# Reading a nanobody interface on a KTSC domain, one mutation at a time

The target is a KTSC domain-containing protein from Alphaproteobacteria, and the sequence here may be one domain of it. The binder is a nanobody, a single antibody domain that reaches its target mainly through three loops, CDR1 to CDR3. Both the structures and the effects on binding are computed, and no experiment has tested them. Residues are numbered sequentially along each chain.

Target sequence: MHVDSEAIEDIDYEARRKRLLVRFTSGERYAYADVPGEVHRSFLDADSKGRFFHQHIDGRYRYERLRG

Starting nanobody: QVQLVESGGGLVQTGDSLRLSCAASGRTSSISNMGWFRQAPGKERELVAAIGGPPGLAYYADFAKGRFTISRDNAKNMLYLRMSSLKPEDTAVYYCAALRPGRAGLKPEDYAYWGQGTQVTVSS

The site on the target has a greasy, aromatic part, with F24, Y30, F53 and Y63, and a more polar stretch running from R51 through H54, Q55 and H56 to D58 and G59. In the starting model, the binder's CDR2 covers the aromatic part with P54, P55 and L57. Its CDR1 residue N33 hydrogen-bonds to the target's D58, and CDR3 lies along H54 to G59, largely through backbone contacts.

Each variant below is compared with the reference, the best design so far.

## N33K and Y59F

N33K and Y59F: keep or toss, binding-wise? In the binder's CDR1, N33 hydrogen-bonds to the target's D58, both side chain and backbone. In CDR2, Y59 packs against R51 and H54.

Result: Keep; predicted binding improves. K33 forms a salt bridge with D58 and hydrogen-bonds to H54, while F59 keeps the old packing. Two CDR3 backbone bonds to G59 disappear. The new charge pairing probably helps, though the two mutations are not separated. Both enter the reference.

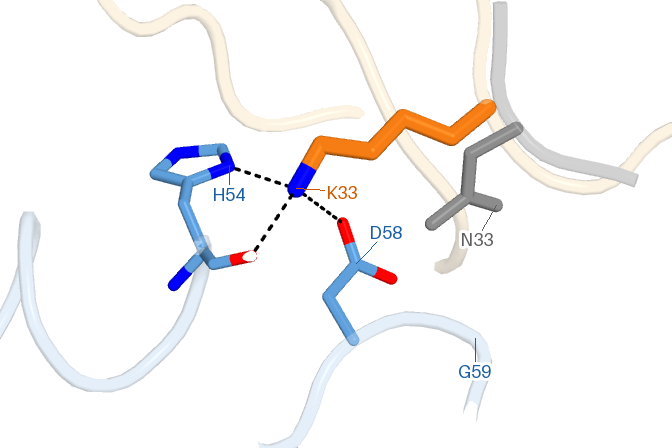
N33K in close-up, with the old side chain in gray, the new one in orange and the target's H54, D58 and G59 in blue. These views use one predicted model apiece and draw its polar contacts as dashes; a bond that most other predictions lack is treated as absent in the text.

## G53S and P54L

Does the pair G53S and P54L impair binding of this nanobody to the target? Both sit in CDR2. The backbone of G53 hydrogen-bonds to the target's D58, and P54 packs on Y30 and Y63.

Result: Yes, binding is predicted to be impaired. S53 only brushes Y63 and loses the bond to D58. L54 reaches F24 and Y30 but leaves Y63. Nearby, K33, P55 and L57 each lose a contact. Leucine is greasy enough for this surface, so the scattered losses are the likelier problem. The reference stands.

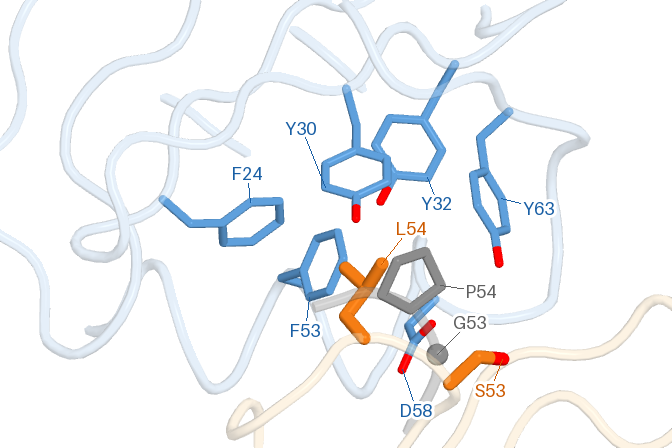
P54L and G53S in close-up, with the target's F24, Y30, Y32, F53, D58 and Y63.

## P54A and D110N

Up, down, or flat: binding after P54A and D110N? P54 again covers the target's Y30 and Y63. D110, in CDR3, has no steady contact with the target.

Result: Down, by the model's estimate. A54 still packs on Y63 and gains a backbone hydrogen bond to it, but it no longer covers Y30, and G53 loses its bond to D58. The smaller side chain may explain the lost packing. N110 touches nothing steadily, so its share is unknown. The reference is unchanged.

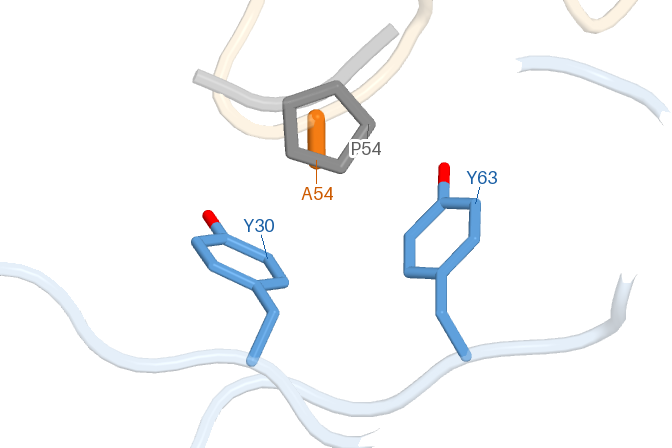
P54A in close-up, with the target's Y30 and Y63.

## K33R and P54A

Is the combination of K33R and P54A tolerated without loss of affinity? K33 holds the target's D58 by a salt bridge and hydrogen-bonds to H54. P54 packs on Y30 and Y63.

Result: No, a large loss of affinity is predicted. The model finds no dependable way to dock this variant, so there are no new contacts to interpret. Arginine keeps the positive charge but is bulkier, which suggests that charge alone may not be enough at position 33. The reference keeps K33 and P54.

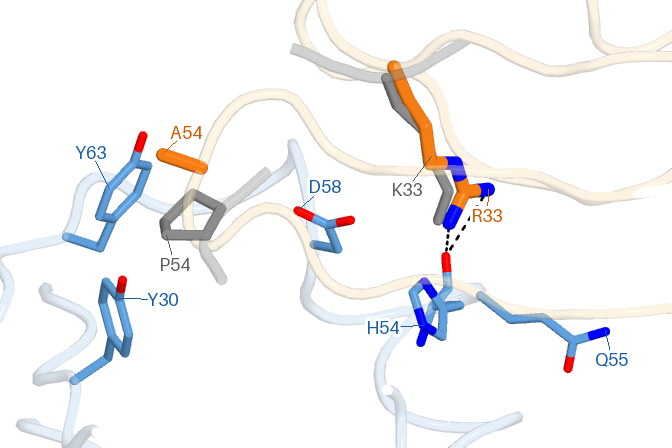
K33R and P54A in close-up, with the target's Y30, H54, Q55, D58 and Y63.

## G53K and P54A

Give me a call on G53K with P54A: keep, cut, or indifferent? G53 offers a backbone hydrogen bond to the target's D58, and P54 rests on Y30 and Y63.

Result: Keep; binding is predicted to improve. A54 holds both tyrosines here, and the neighboring P55 adds packing on F53. K53 makes no steady contact, and K33 loses its bond to the backbone of H54. The contacts explain the gain only in part, and they don't show which mutation brings it. K53 and A54 join the reference.

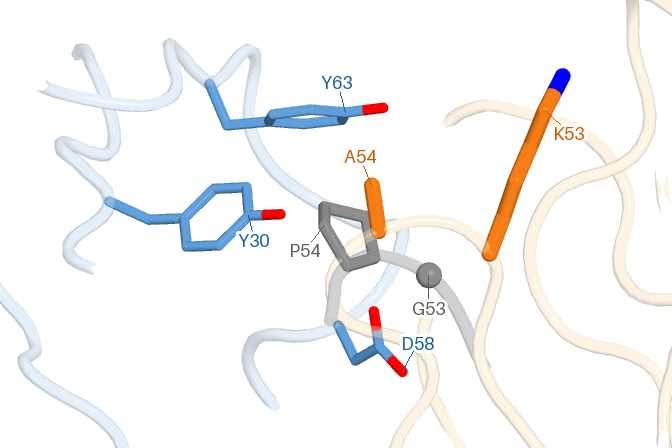
P54A and G53K in close-up, with the target's Y30, D58 and Y63.

## G52H and P55I

Is it true that G52H and P55I together would leave binding to the target unaffected? In CDR2, G52 just grazes the target's D58, while P55 packs on F24, Y30 and F53.

Result: No, binding would drop sharply, according to the model. No reliable docked arrangement emerges, so the contacts cannot say which mutation does the harm. Histidine is far larger than glycine, and crowding at position 52 is one possibility. The reference retains G52 and P55.

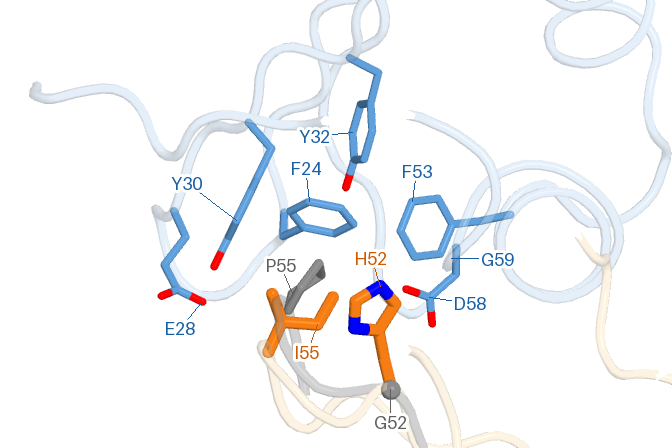
P55I and G52H, laid onto the earlier design's pose, with the target's F24, E28, Y30, Y32, F53, D58 and G59.

## S32N and A54G

S32N and A54G: keep or toss? S32, in CDR1, sits at the edge of the interface near the target's G59. A54 packs on Y30 and Y63.

Result: Toss; binding is predicted to worsen greatly. The modeled complex loses its defined pose. Glycine has no side chain to pack on the tyrosines, which may contribute, but S32N came along and cannot be cleared. The reference stays as it was.

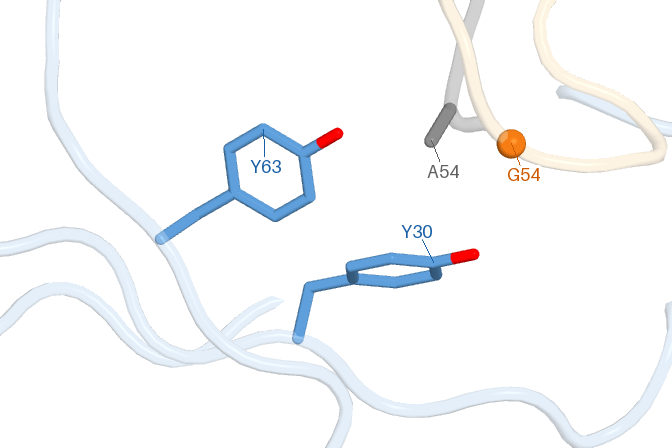
A54G in close-up, with the target's Y30 and Y63.

## L57P and G102S

Does changing L57P and G102S impair binding? L57, in CDR2, nestles against the target's A7, F24 and F53. G102, in CDR3, lightly meets G59 and R60.

Result: Yes, and the predicted impairment is large. The variant has no trustworthy pose. Proline is smaller than leucine and more rigid, so it may fill the greasy pocket less well, though G102S could also be to blame. Neither mutation is carried forward.

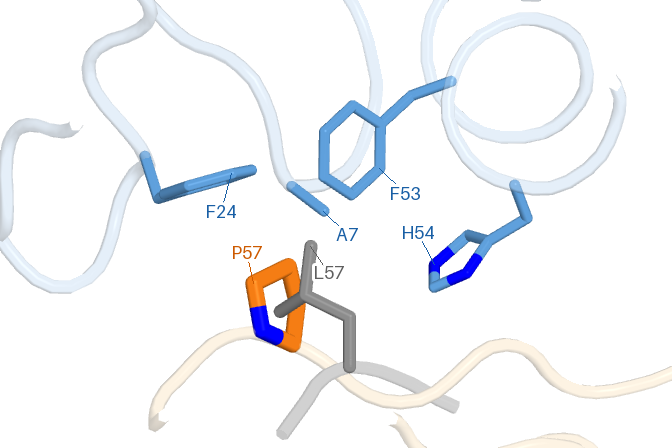
L57P in close-up, with the target's A7, F24, F53 and H54.

## G56Q and A58P

Up, down, or flat: where does binding go after G56Q and A58P? Both are in CDR2. G56 has no steady contact, and A58 makes only a marginal one with the target's H54.

Result: Up, as modeled. P58 now packs on V3, while Q56 still touches nothing steadily. P55 gives up its packing on F53. A greasy contact between proline and valine is a plausible source of the gain, but Q56 is not ruled out. Q56 and P58 become part of the reference.

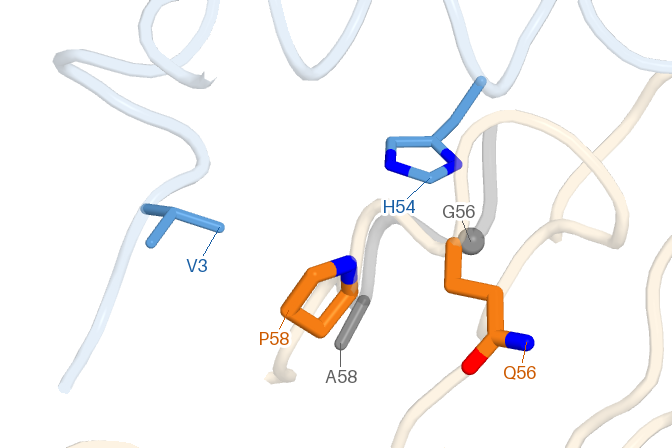
A58P and G56Q in close-up, with the target's V3 and H54.

## R103P and G105N

Are R103P and G105N tolerated without loss of affinity? Both lie in CDR3. R103 skims the target's D58, G59 and R60, and G105 pairs backbone to backbone with H54.

Result: No, affinity is predicted to fall steeply. The model cannot place the variant with confidence. Asparagine adds a side chain where glycine had none, which may disturb the close backbone pairing, but R103P is equally suspect. The reference remains in place.

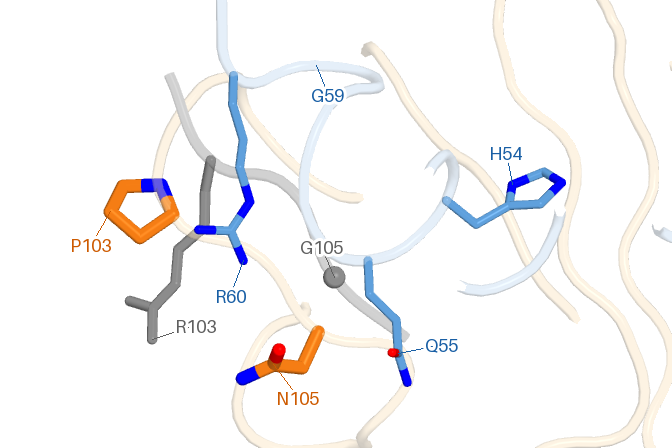
G105N and R103P in close-up, with the target's H54, Q55, G59 and R60.

## K33N and F59Y

What's the call on K33N and F59Y: keep, cut, or indifferent? These restore the starting residues. K33 has its salt bridge to the target's D58 and hydrogen bonds to H54, and F59 packs on R51 and H54.

Result: Cut; binding is predicted to worsen. N33 bonds to D58 but loses H54 and the salt bridge. Y59 keeps its packing and even gains a hydrogen bond to R51, and A104 loses I57. The missing charge pairing is the likeliest cause, matching the first variant in reverse. The reference holds.

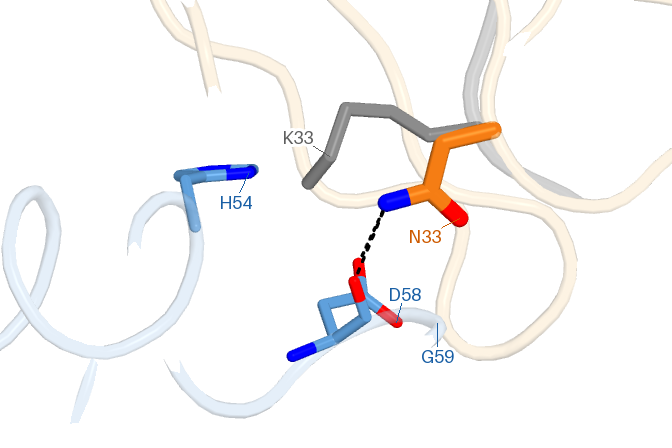
K33N in close-up, with the target's H54, D58 and G59.

## L57F and P58V

Is it true that L57F and P58V would leave binding unaffected? L57 now packs on the target's V3, A7, F24, F53 and H54, and its backbone hydrogen-bonds to H54. P58 packs on V3.

Result: No, a large drop is predicted. No settled pose remains to show why. Both replacements are greasy, so hydrophobic character alone does not seem to be enough; phenylalanine's extra bulk may not fit. The reference keeps L57 and P58.

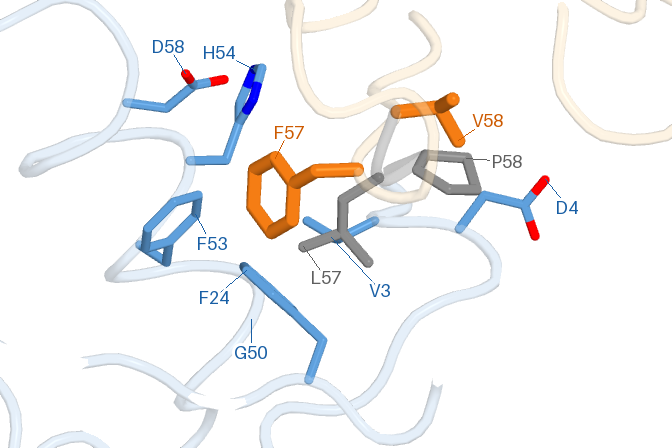
L57F and P58V in close-up, with the target's V3, D4, F24, G50, F53, H54 and D58.

## A54R and F59Y

Keep or toss A54R plus F59Y? A54 packs on the target's Y30 and Y63, and F59 on R51 and H54.

Result: Toss; the model expects weaker binding. Yet R54 still packs on both tyrosines, and Y59 keeps its contacts and adds a hydrogen bond to R51. The listed contacts therefore don't explain the decline. The reference is untouched.

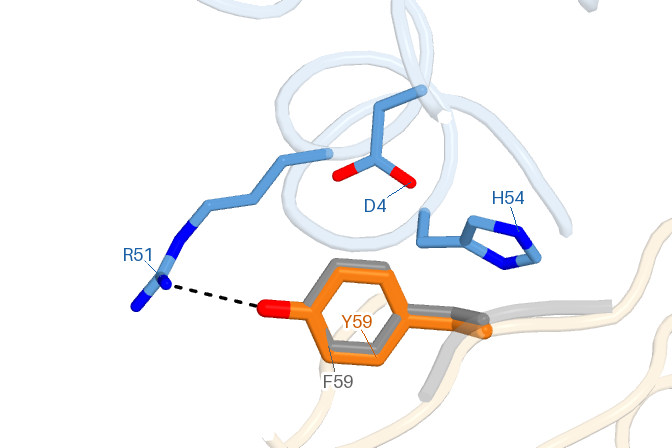
F59Y in close-up, with the target's D4, R51 and H54.

## P55K and G105H

Does the pairing of P55K and G105H impair binding to the target? P55 packs on the target's F24 and Y30, and G105 forms its backbone pairing with H54.

Result: Yes, severely, by prediction. The variant gives no dependable pose. Lysine brings a charge to a greasy, aromatic surface, a likely mismatch, although G105H may do as much damage. Neither mutation is kept.

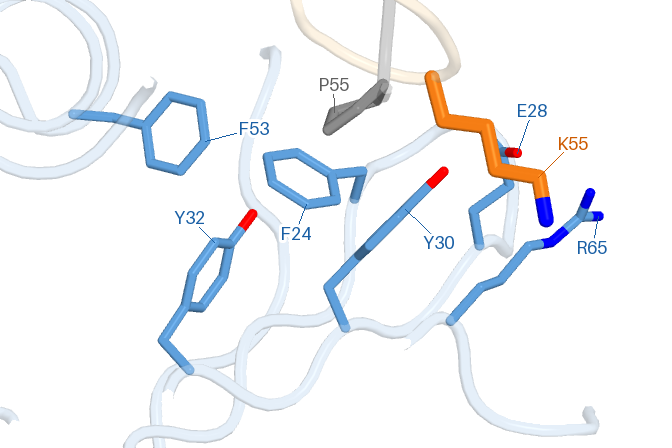
P55K, laid onto the earlier design's pose, with the target's F24, E28, Y30, Y32, F53 and R65.

## P55Y and G105E

Up, down, or flat: binding after P55Y and G105E? The same two positions are at stake, P55 against the target's F24 and Y30, and G105 beside H54.

Result: Down, and by a wide margin in the model. Again the pose is lost. Tyrosine is aromatic but much larger than proline, so size may matter at position 55; G105E confounds the reading. The reference stays put.

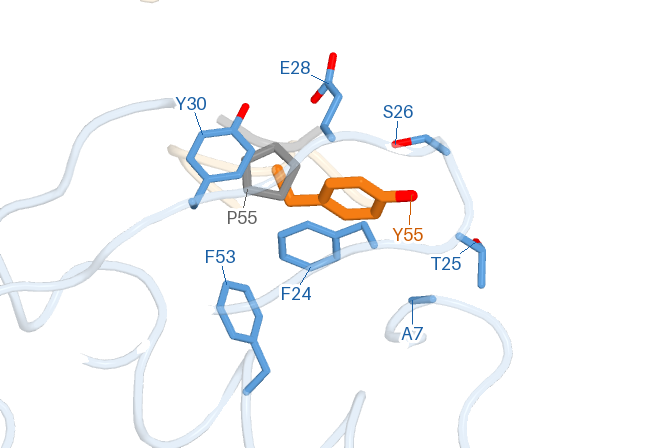
P55Y in close-up, with the target's A7, F24, T25, S26, E28, Y30 and F53.

## S32P and L57G

Is the change to S32P and L57G tolerated without loss of affinity? S32 lies near the target's G59 with little contact. L57 packs on V3, A7, F24, F53 and H54.

Result: No, a heavy loss of affinity is predicted, again without a confident complex. Glycine removes the whole greasy side chain of L57, a probable cause, but S32P may add to it. The reference is retained.

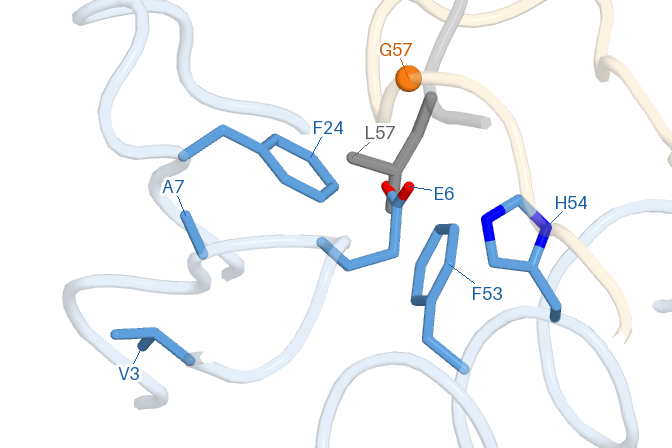
L57G in close-up, with the target's V3, E6, A7, F24, F53 and H54.

## The design that comes out ahead

The best design carries N33K, G53K, P54A, G56Q, A58P and Y59F, and is predicted to bind far better than the start.

Final nanobody: QVQLVESGGGLVQTGDSLRLSCAASGRTSSISKMGWFRQAPGKERELVAAIGKAPQLPFYADFAKGRFTISRDNAKNMLYLRMSSLKPEDTAVYYCAALRPGRAGLKPEDYAYWGQGTQVTVSS

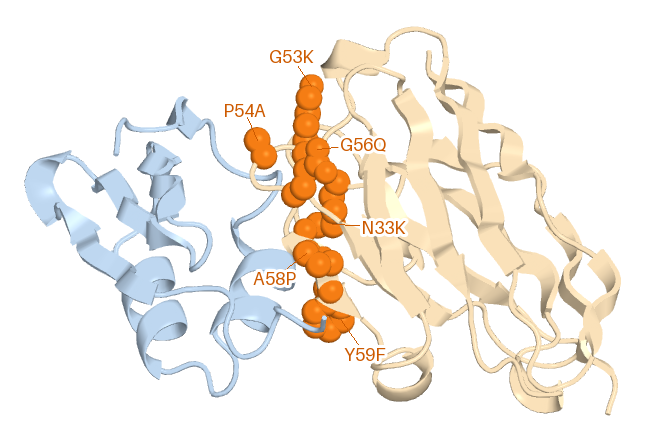
The whole final complex, with the target in pale blue, the binder in pale orange and the side chains that differ from the start as orange spheres.

## What this target wants from a binder

The predictions favor a greasy CDR2 of closely fitted size. L57 is its center, packing on the target's V3, A7, F24, F53 and H54; proline, phenylalanine and glycine all fare far worse there, each alongside another mutation. P55 covers F24 and Y30, and isoleucine, lysine and tyrosine do no better in its place, with the same caveat.

Position 54 depends on its partners. Alanine is favored with K53 but not with D110N or K33R, and glycine, leucine and arginine each appear in losing pairs. At position 58, proline suits V3.

At position 33, lysine is favored for its salt bridge to D58 and its bonds to H54. Asparagine lacks that charge pairing, and arginine does poorly in the one pair that includes it. At position 59, phenylalanine is the safer choice, since tyrosine's extra bond to R51 brings no visible benefit.

In CDR3, the predictions favor leaving G105 alone: asparagine, histidine and glutamate all appear in variants that lose their pose. A104 and L106 add packing along H54 to I57. Outside the loops, Y60, K65 and G66 reach the target's H2, and K65 also forms a salt bridge with D4.

What to avoid, then, is bulk or charge at position 55, any of the tried replacements for L57, and side chains at position 105. Most of these mutations were tested in pairs, so single changes would be the natural way to firm up each lesson.